An arginine, able both to pair with acids and to lie against other side chains, marks this site on a PapB/FocB family fimbrial expression regulator from Escherichia coli. The binder is a helical miniprotein of 80 residues. All structures and changes in binding described here are predictions, not measurements.

Target sequence: MDIQNRNKTYLNLLTSKHSMIYLSRGGVGHDHFWLLTELTSIRSEKMIRALYDYFVSGYLRSEICDMHGVSQSNLSLSIKKIQHTYKIVKALEHLN

Starting binder: MSLEEAIRRAEEVAARLPEDSDPRDFLVYFLDSVKEDAKRLEEFAEAAGIDDPEERRLVEEFLRSEAEKLRRTMERIISQ

Modelled complex:
């Protein structure tokens, strides 16, 4: 296998994936959120309800921390996990 | 503008934004994503031993494009 041709192909794939892949607060549909959550390792019912309020209901992070008793750092980390999962799903779509 | 300078400026903008705000949440996530992509590209270039001028140009073009995206994003956030 020509390593320069493989490198060029991989480099092109990497650079073509710089589009804006992001889930807005309150901008995620009910079924879409549920499926993303199932793909994560998040299993805490309290955290899942907090994430629903962020992504689907559109509450602010401070409001969610007060309502559910979750720390802001844990909530922010979990939000990042959902965002990362969505990025992977979008990347897989391009490969199919 | 270099990608490193664009990142530094974007971090300064994020630090001035309200912590519980959509623009800050977006900018912080976008910064993290750009850093991850740049690190991934750097690891690829090192492993592949990039000495082909065309491949070097693609790496440079990607980095410049990411810096420009950061600059435009910052300008949109600031102008709000």
């Amino acid at each position: 296998m020509d390593i320069q041709n493989r490198n060029k192909t991989y480099l092109n794939l990497l650079t073509s994936k710089h589009s804006m892949i992001y889930l807005s607060r309150g901008g995620v549909g009910h079924d879409h959120f549920w499926l993303l959550t199932e793909l994560t390792s998040i299993r805490s019912e309290k955290m899942i309800r907090a994430l629903y309020d962020y992504f689907v209901s559109g509450y602010l992070r401070s409001e969610i921390c007060d309502m559910h008793g979750v720390s802001q750092s844990n909530l922010s980390l979990s939000i990042k996990k959902i965002q990362h999962t969505y990025k992977i799903v979008k990347a897989l779509e391009h490969l199919n | 503008m270099s990608l490193e300078e664009a990142i530094r400026r974007a971090e300064e903008v994020a630090a001035r934004l309200p912590e519980d705000s959509d623009p800050r949440d977006f900018l912080v996530y976008f910064l993290d994503s750009v850093k991850e992509d740049a690190k991934r590209l750097e690891e690829f270039a090192e492993a592949a031993g990039i000495d082909d001028p065309e491949e070097r140009r693609l790496v440079e073009e990607f980095l410049r494009s990411e810096a420009e995206k950061l600059r435009r994003t910052m300008e949109r956030i600031i102008s709000q």

That arginine is the target's R61. Mutations always refer to the binder, and each variant is compared with the parent sequence, the best design so far.

## Variant 1

Q: F26Y and F30M alter helix 2 rings that both rest on target M20, with F26 also on target Y22. E43N and S65A change residues without lasting contacts. How does predicted affinity compare with the start?

A: The variant outperforms it and becomes the parent sequence. Y26 and M30 keep the same partners, while binder Y29 gains packing and a backbone hydrogen bond at target I21. The hydrophobic patch may fit better, though no mutation is isolated.

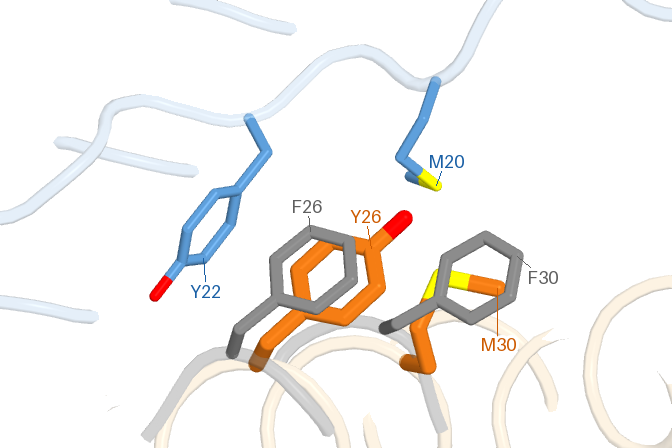
F26Y and F30M by target M20 and Y22, with old side chains gray, new ones orange and target residues blue. Throughout, dashed lines are the polar contacts of just the one model drawn; the description keeps to bonds found in a majority of the models.

## Variant 2

Q: In the binder's loop, E19 hydrogen-bonds through its backbone to target R61, and D20 bonds to target R61 and S62. Binder R24 lies near R61, and F62 meets target L14. Are E19Q, D20E, R24F and F62A together affinity-enhancing, reducing or neutral?

A: Strongly affinity-reducing, by prediction, with no reliable complex. The longer glutamate may misplace the loop's hydrogen bonds, and alanine gives up hydrophobic bulk.

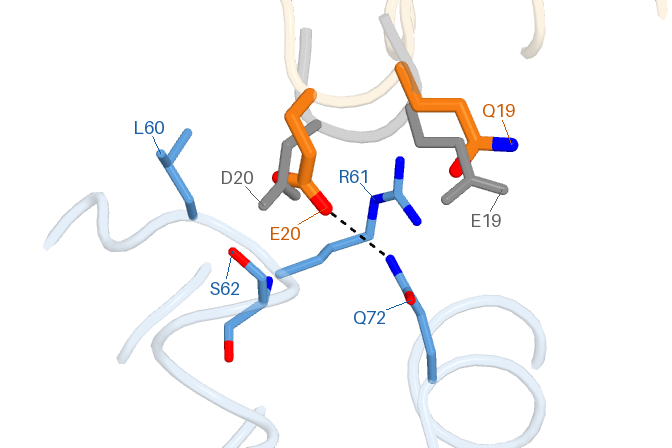
D20E and E19Q by target L60, R61, S62 and Q72.

## Variant 3

Q: Binder S33 hydrogen-bonds to target K87, while V28 and S79 have no regular partner. True or false: V28E, S33D and S79G boost affinity?

A: False; predicted affinity goes down. D33 forms a salt bridge with K87, but the binder moves and its Y29 loses target I21, which may outweigh the new charge pair.

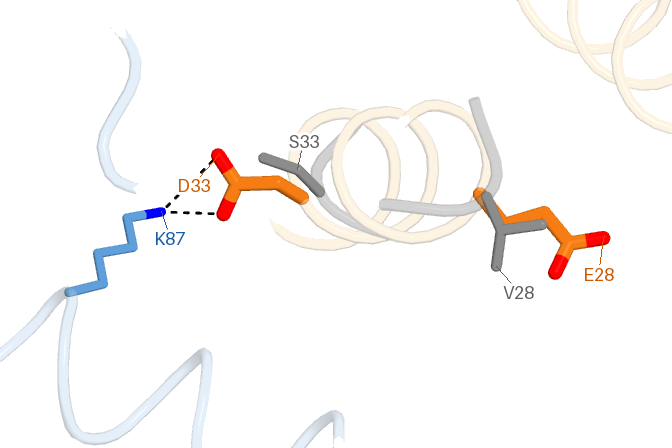
S33D and V28E with target K87, the old binder overlaid on the new pose.

## Variant 4

Q: Binder E19 holds target R61 by a backbone bond, and A48 and K69 make no stable contact. Do E19Y, A48G and K69N compromise binding?

A: They don't; predicted binding strengthens, and all are carried forward. Y19 keeps the backbone bond, lies against target R61 and Q72, and hydrogen-bonds to both. Its broad ring with a polar tip is the likeliest contributor, since G48 only grazes target Q4 and N69 stays free.

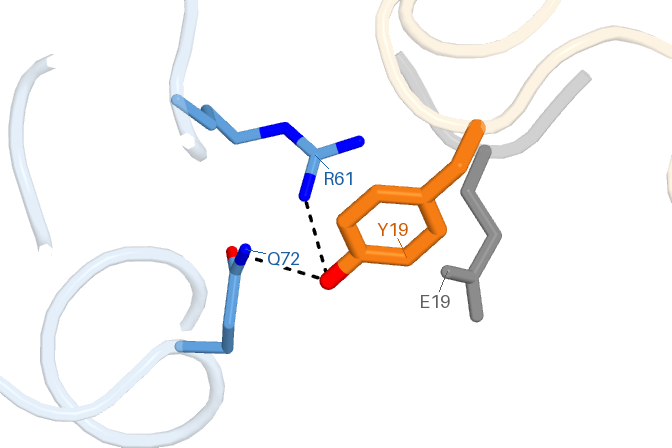
E19Y by target R61 and Q72.

## Variant 5

Q: Binder Y19 lies on target R61 and Q72, Y29 on target M20, I21, Y22 and Q83, and F44 on target N7. T73 has no steady partner. What is the outcome of Y19D, Y29N, F44R and T73I?

A: Severely impaired binding is predicted, with no credible placement. Swapping interface rings for polar side chains probably removes too much packing.

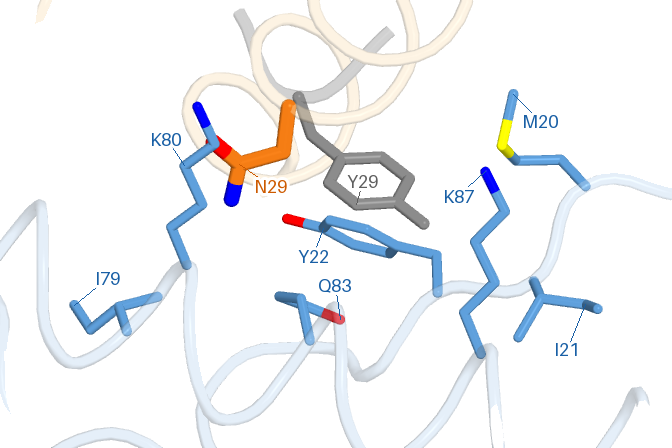
Y29N overlaid on the earlier pose, near target M20, I21, Y22 and Q83.

## Variant 6

Q: Binder D22 pairs with target R25, and Y29 bonds to the target's I21 backbone. Binder D37 grazes target L14 and K87, and L41 grazes target L11. How do D22E, Y29F, D37F and L41D compare with the parent sequence?

A: They fall short in predicted affinity. E22 turns from R25 to target Y22, F29 lacks the bonding hydroxyl, and F37 and D41 find no partner. The binder slides off target M20, a plausible cost.

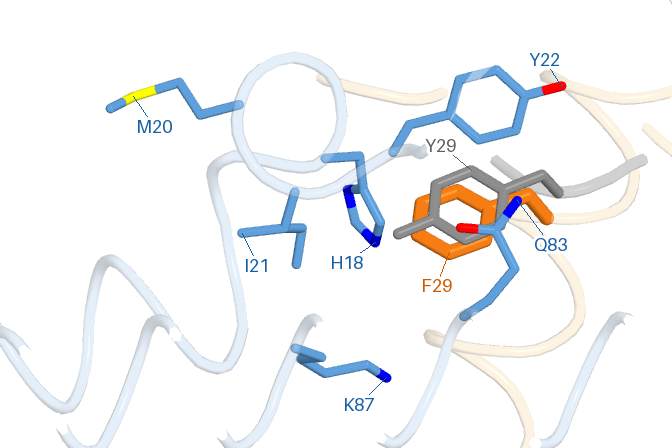
Y29F among target H18, M20, I21, Y22 and Q83.

## Variant 7

Q: Binder Y19 covers target R61 and Q72, S33 brushes target K87, L41 brushes target L11, and E66 is unengaged. How would you categorise Y19T, S33T, L41F and E66I?

A: Affinity-reducing, as modelled. T33 and I66 reach target H18, and F41 reaches target Y10. But T19 keeps only the backbone bond, and binder Y26 and Y29 leave target M20 as the binder repositions. The losses apparently matter more.

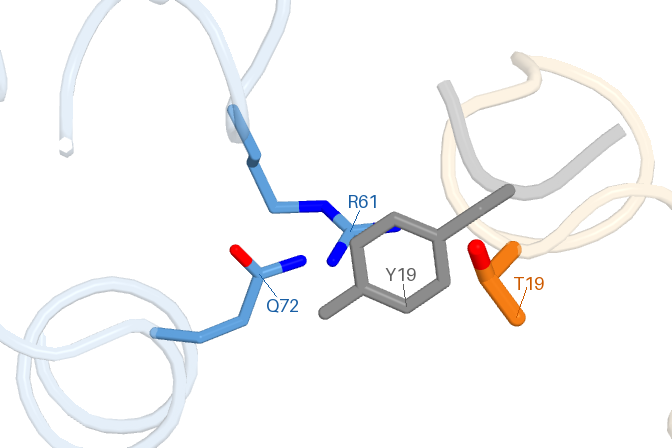
Y19T by target R61 and Q72.

## Variant 8

Q: Binder Y19 sits on target R61 and Q72, Y29 on the target's M20 patch, and R40 on target Y10, while E66 is free. True or false: Y19R, Y29F, R40M and E66F raise affinity?

A: False; computed affinity drops. R19 retains just the backbone bond, and M40 and F66 make only glancing contacts. The binder again moves off target M20, suggesting that this methionine needs covering.

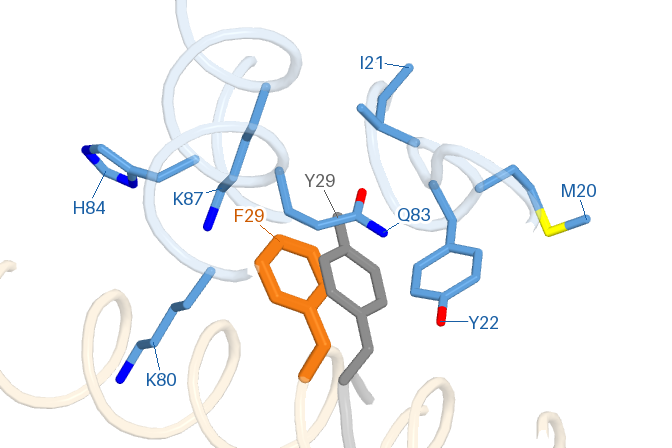
Y29F near target M20, I21, Y22 and Q83.

## Variant 9

Q: Binder V28 has no regular partner, Y29 spans target M20, I21, Y22 and Q83, and S33 skims target K87. Is binding compromised by V28E, Y29V and S33D?

A: No, it is predicted to strengthen, giving a new parent sequence. E28 forms a salt bridge with target R61, D33 pairs with K87, and V29 still meets M20, Y22 and Q83. Both acids were in variant 3, so context matters: perhaps the smaller valine lets them settle, though the parent has also changed.

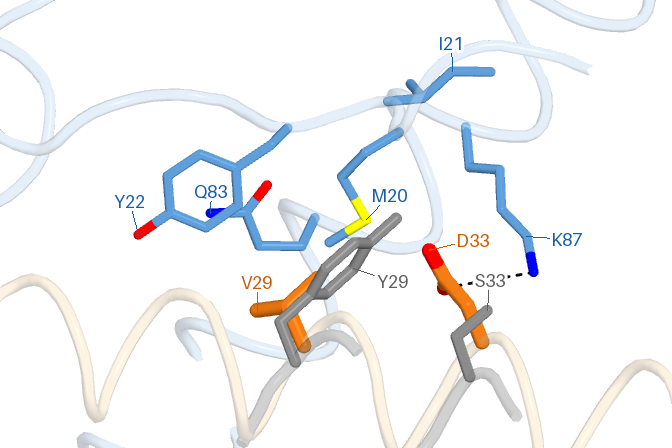
Y29V and S33D by target M20, I21, Y22, Q83 and K87.

## Variant 10

Q: Binder D37 brushes target K87, F44 rests on target N7, Y10, L11 and L14, and I78 makes no lasting contact. How would you characterise D37G, F44L and I78E?

A: Predicted binding is essentially unchanged, so the parent sequence stays. L44 retains N7 and L11, while binder F62 picks up L14, possibly compensating for the lost ring.

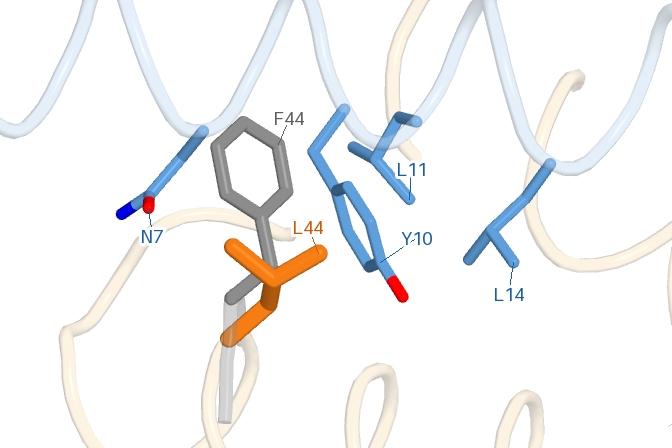
F44L by target N7, Y10, L11 and L14.

## Variant 11

Q: Binder Y19 lies against target R61, S62 and Q72. Binder D32 pairs with target K80, and D33 and E36 with target K87. How do Y19E, D32A, D33M and E36N measure up?

A: They fall far short in predicted affinity, and no trustworthy complex emerges. Removing the ring along with the acids facing these lysines probably weakens separate anchors at once.

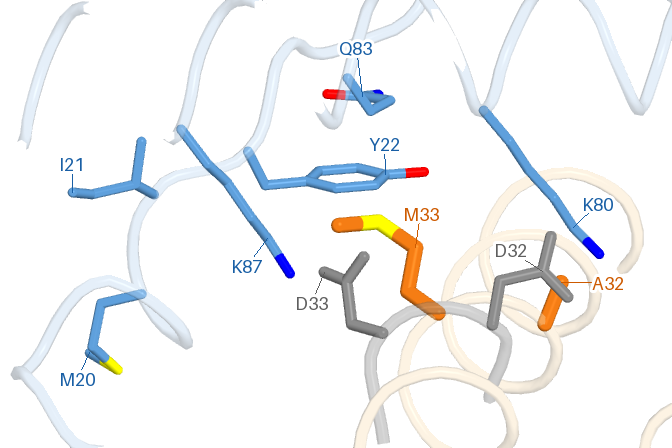
D33M and D32A near target K80, Q83 and K87.

## Variant 12

Q: Binder E36 bonds to target H84 and K87, D37 grazes K87, F44 covers target N7, Y10, L11 and L14, and S79 is unengaged. In which category do E36K, D37G, F44L and S79G belong?

A: Affinity-enhancing, by prediction, and all join the parent sequence. K36 merely skims H84, and binder D32 loses its salt bridge, while binder D25 nestles against target Y54 and F62 against L14. Comparison with variant 10 points to E36K, S79G or keeping I78, but the contacts don't explain the gain.

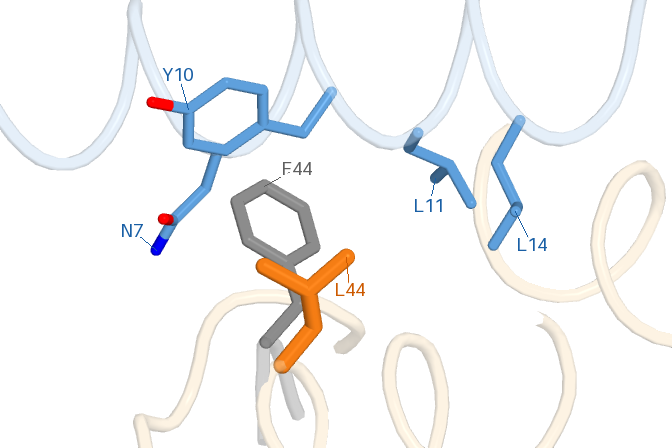
F44L alongside target N7, Y10, L11 and L14.

## Variant 13

Q: Binder Y19 rests on target R61 and Q72, M30 rests on target M20, and N69 brushes target H18. True or false: Y19E, M30A and N69K boost affinity?

A: False; modelled affinity falls. E19 keeps only the backbone bond, and A30 and K69 lack partners. The binder moves, separating its E28 from R61 and V29 from M20. Lost packing in both regions is the likely cause.

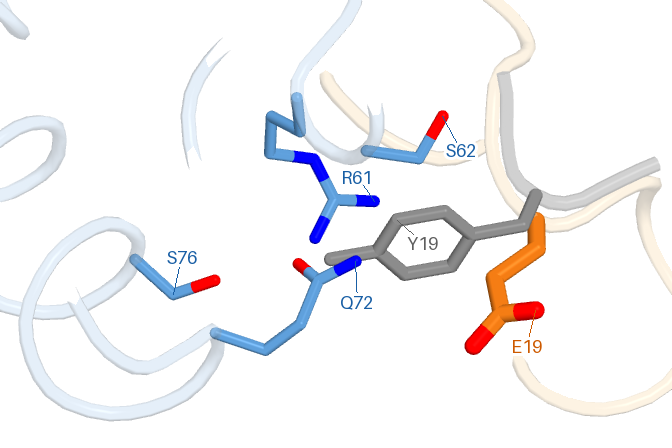
Y19E by target R61, S62, Q72 and S76.

## Variant 14

Q: Binder D22 forms a salt bridge with target R25, while D33 and K36 lightly touch target K87 and H84 respectively. Do D22F, D33P and K36H compromise binding?

A: Yes, severely in the prediction, which yields no dependable arrangement. Phenylalanine cannot replace the charge pair, and proline may distort helix 2.

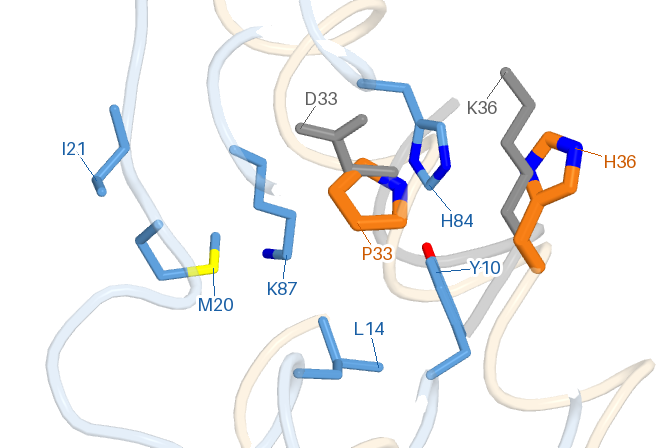
D33P and K36H near target H84 and K87.

## Variant 15

Q: Binder D20 bonds to target R61 and S62, and D25 to target Y54 and R61. Binder D33 grazes target K87, and L58 grazes target T15. What comes of D20I, D25F, D33E and L58V?

A: Greatly impaired predicted binding, with no convincing placement. Hydrophobic side chains cannot supply the aspartates' polar bonds around R61, which probably accounts for much of the loss.

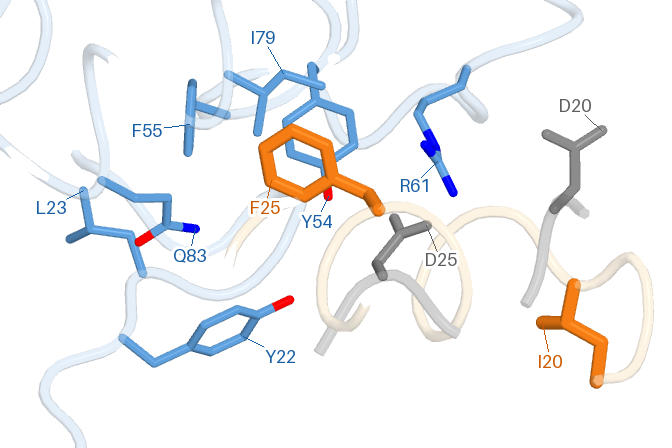
D25F and D20I overlaid on the earlier pose, near target Y22, Y54 and R61.

## Variant 16

Q: Binder Y19 covers target R61 and Q72, D22 pairs with target R25, D33 skims target K87, and L44 meets target N7 and L11. How do Y19A, D22E, D33E and L44H compare with the parent sequence?

A: Their expected affinity falls short. In an altered pose, E33 engages target H84 and K87, but A19 and H44 lose their partners and E22 hardly reaches R25. The added salt bridge seemingly cannot repay those losses.

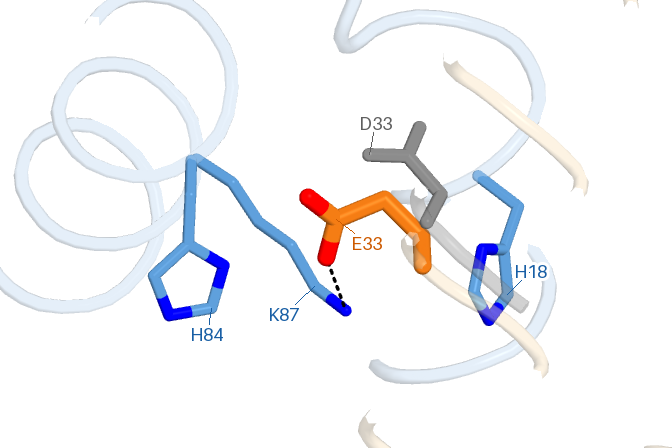
D33E by target H18, H84 and K87, the old binder overlaid on the new pose.

## Variant 17

Q: Binder Y19 holds target R61 and Q72, D22 pairs with target R25, and E55 rests on target L11. How would you classify Y19K, D22E and E55Q?

A: Strongly affinity-reducing, as computed. Q55 keeps L11, but K19 retains only Q72, and E22 exchanges R25 for target Y22. Lysine may be repelled by R61, and glutamate again seems a poor fit for the R25 pairing.

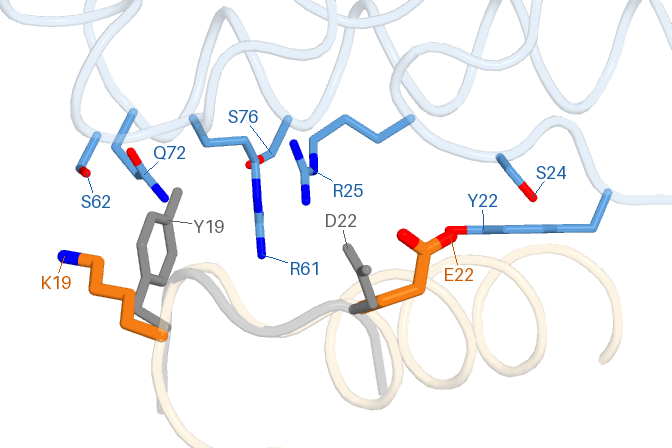
Y19K and D22E near target Y22, R25, R61 and Q72.

## Variant 18

Q: Binder D20 grips the target's L60 to S62 stretch, Y26 lies on target M20 and Y22, and R40 on target L14. True or false: D20N, Y26P and R40K improve affinity?

A: False; predicted affinity drops sharply, and the binder's placement is uncertain. Asparagine keeps aspartate's size without its charge, but a proline in helix 2, replacing a ring, could equally be responsible.

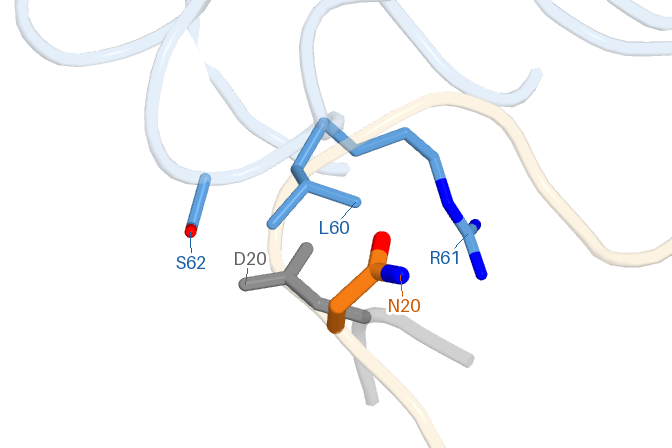
D20N overlaid on the earlier pose, by target L60, R61 and S62.

## Variant 19

Q: Binder D20 bonds to target R61 and S62, D22 pairs with target R25, E55 meets target L11, and L58 brushes target T15. Do D20G, D22H, E55R and L58A compromise binding?

A: Yes, predicted binding suffers greatly, with no reliable complex. Losing the acids near the target's arginines probably unseats the loop and the start of helix 2.

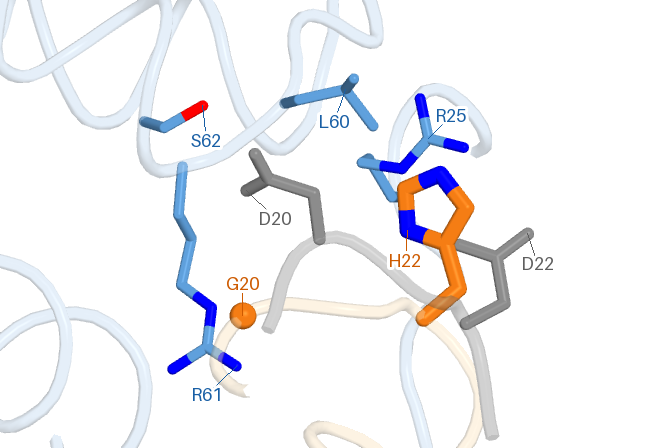
D20G and D22H overlaid on the earlier pose, near target R25, L60, R61 and S62.

## What the target wants

The best design is variant 12, which combines the mutations of variants 1, 4, 9 and 12. It is predicted to bind far better than the start, through a confidently modelled interface.

Final binder: MSLEEAIRRAEEVAARLPYDSDPRDYLEVMLDDVKKGAKRLENLAEAGGIDDPEERRLVEEFLRAEAENLRRTMERIIGQ

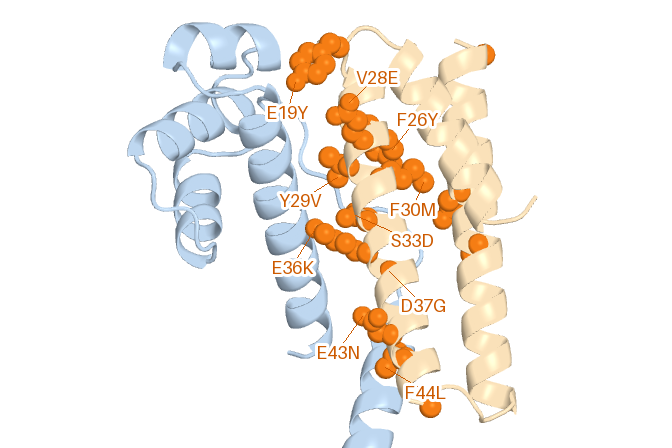
The final complex, with the target pale blue, the binder pale orange and side chains that differ from the start as orange spheres.

Around target R61, the predictions favor tyrosine at binder position 19, aspartate at 20 for hydrogen bonds to R61 and S62, and the acids D25 and E28 for salt bridges. Nearby, binder D22 pairs with target R25 where glutamate does not. Every variant replacing Y19, D20 or D22 fares worse, although always with other mutations alongside.

The target's M20 and Y22 patch favors hydrophobic cover, supplied by binder Y26, V29 and M30. Binder L41, L44 and F62 serve the target helix bearing L11 and L14, and leucine appears sufficient at 44. Salt bridges to target K80 and K87 look less important, since the best design does without them.

The predictions argue against stripping acids from beside the arginines, uncovering target M20, putting strongly polar residues at hydrophobic contacts, and placing proline in helix 2.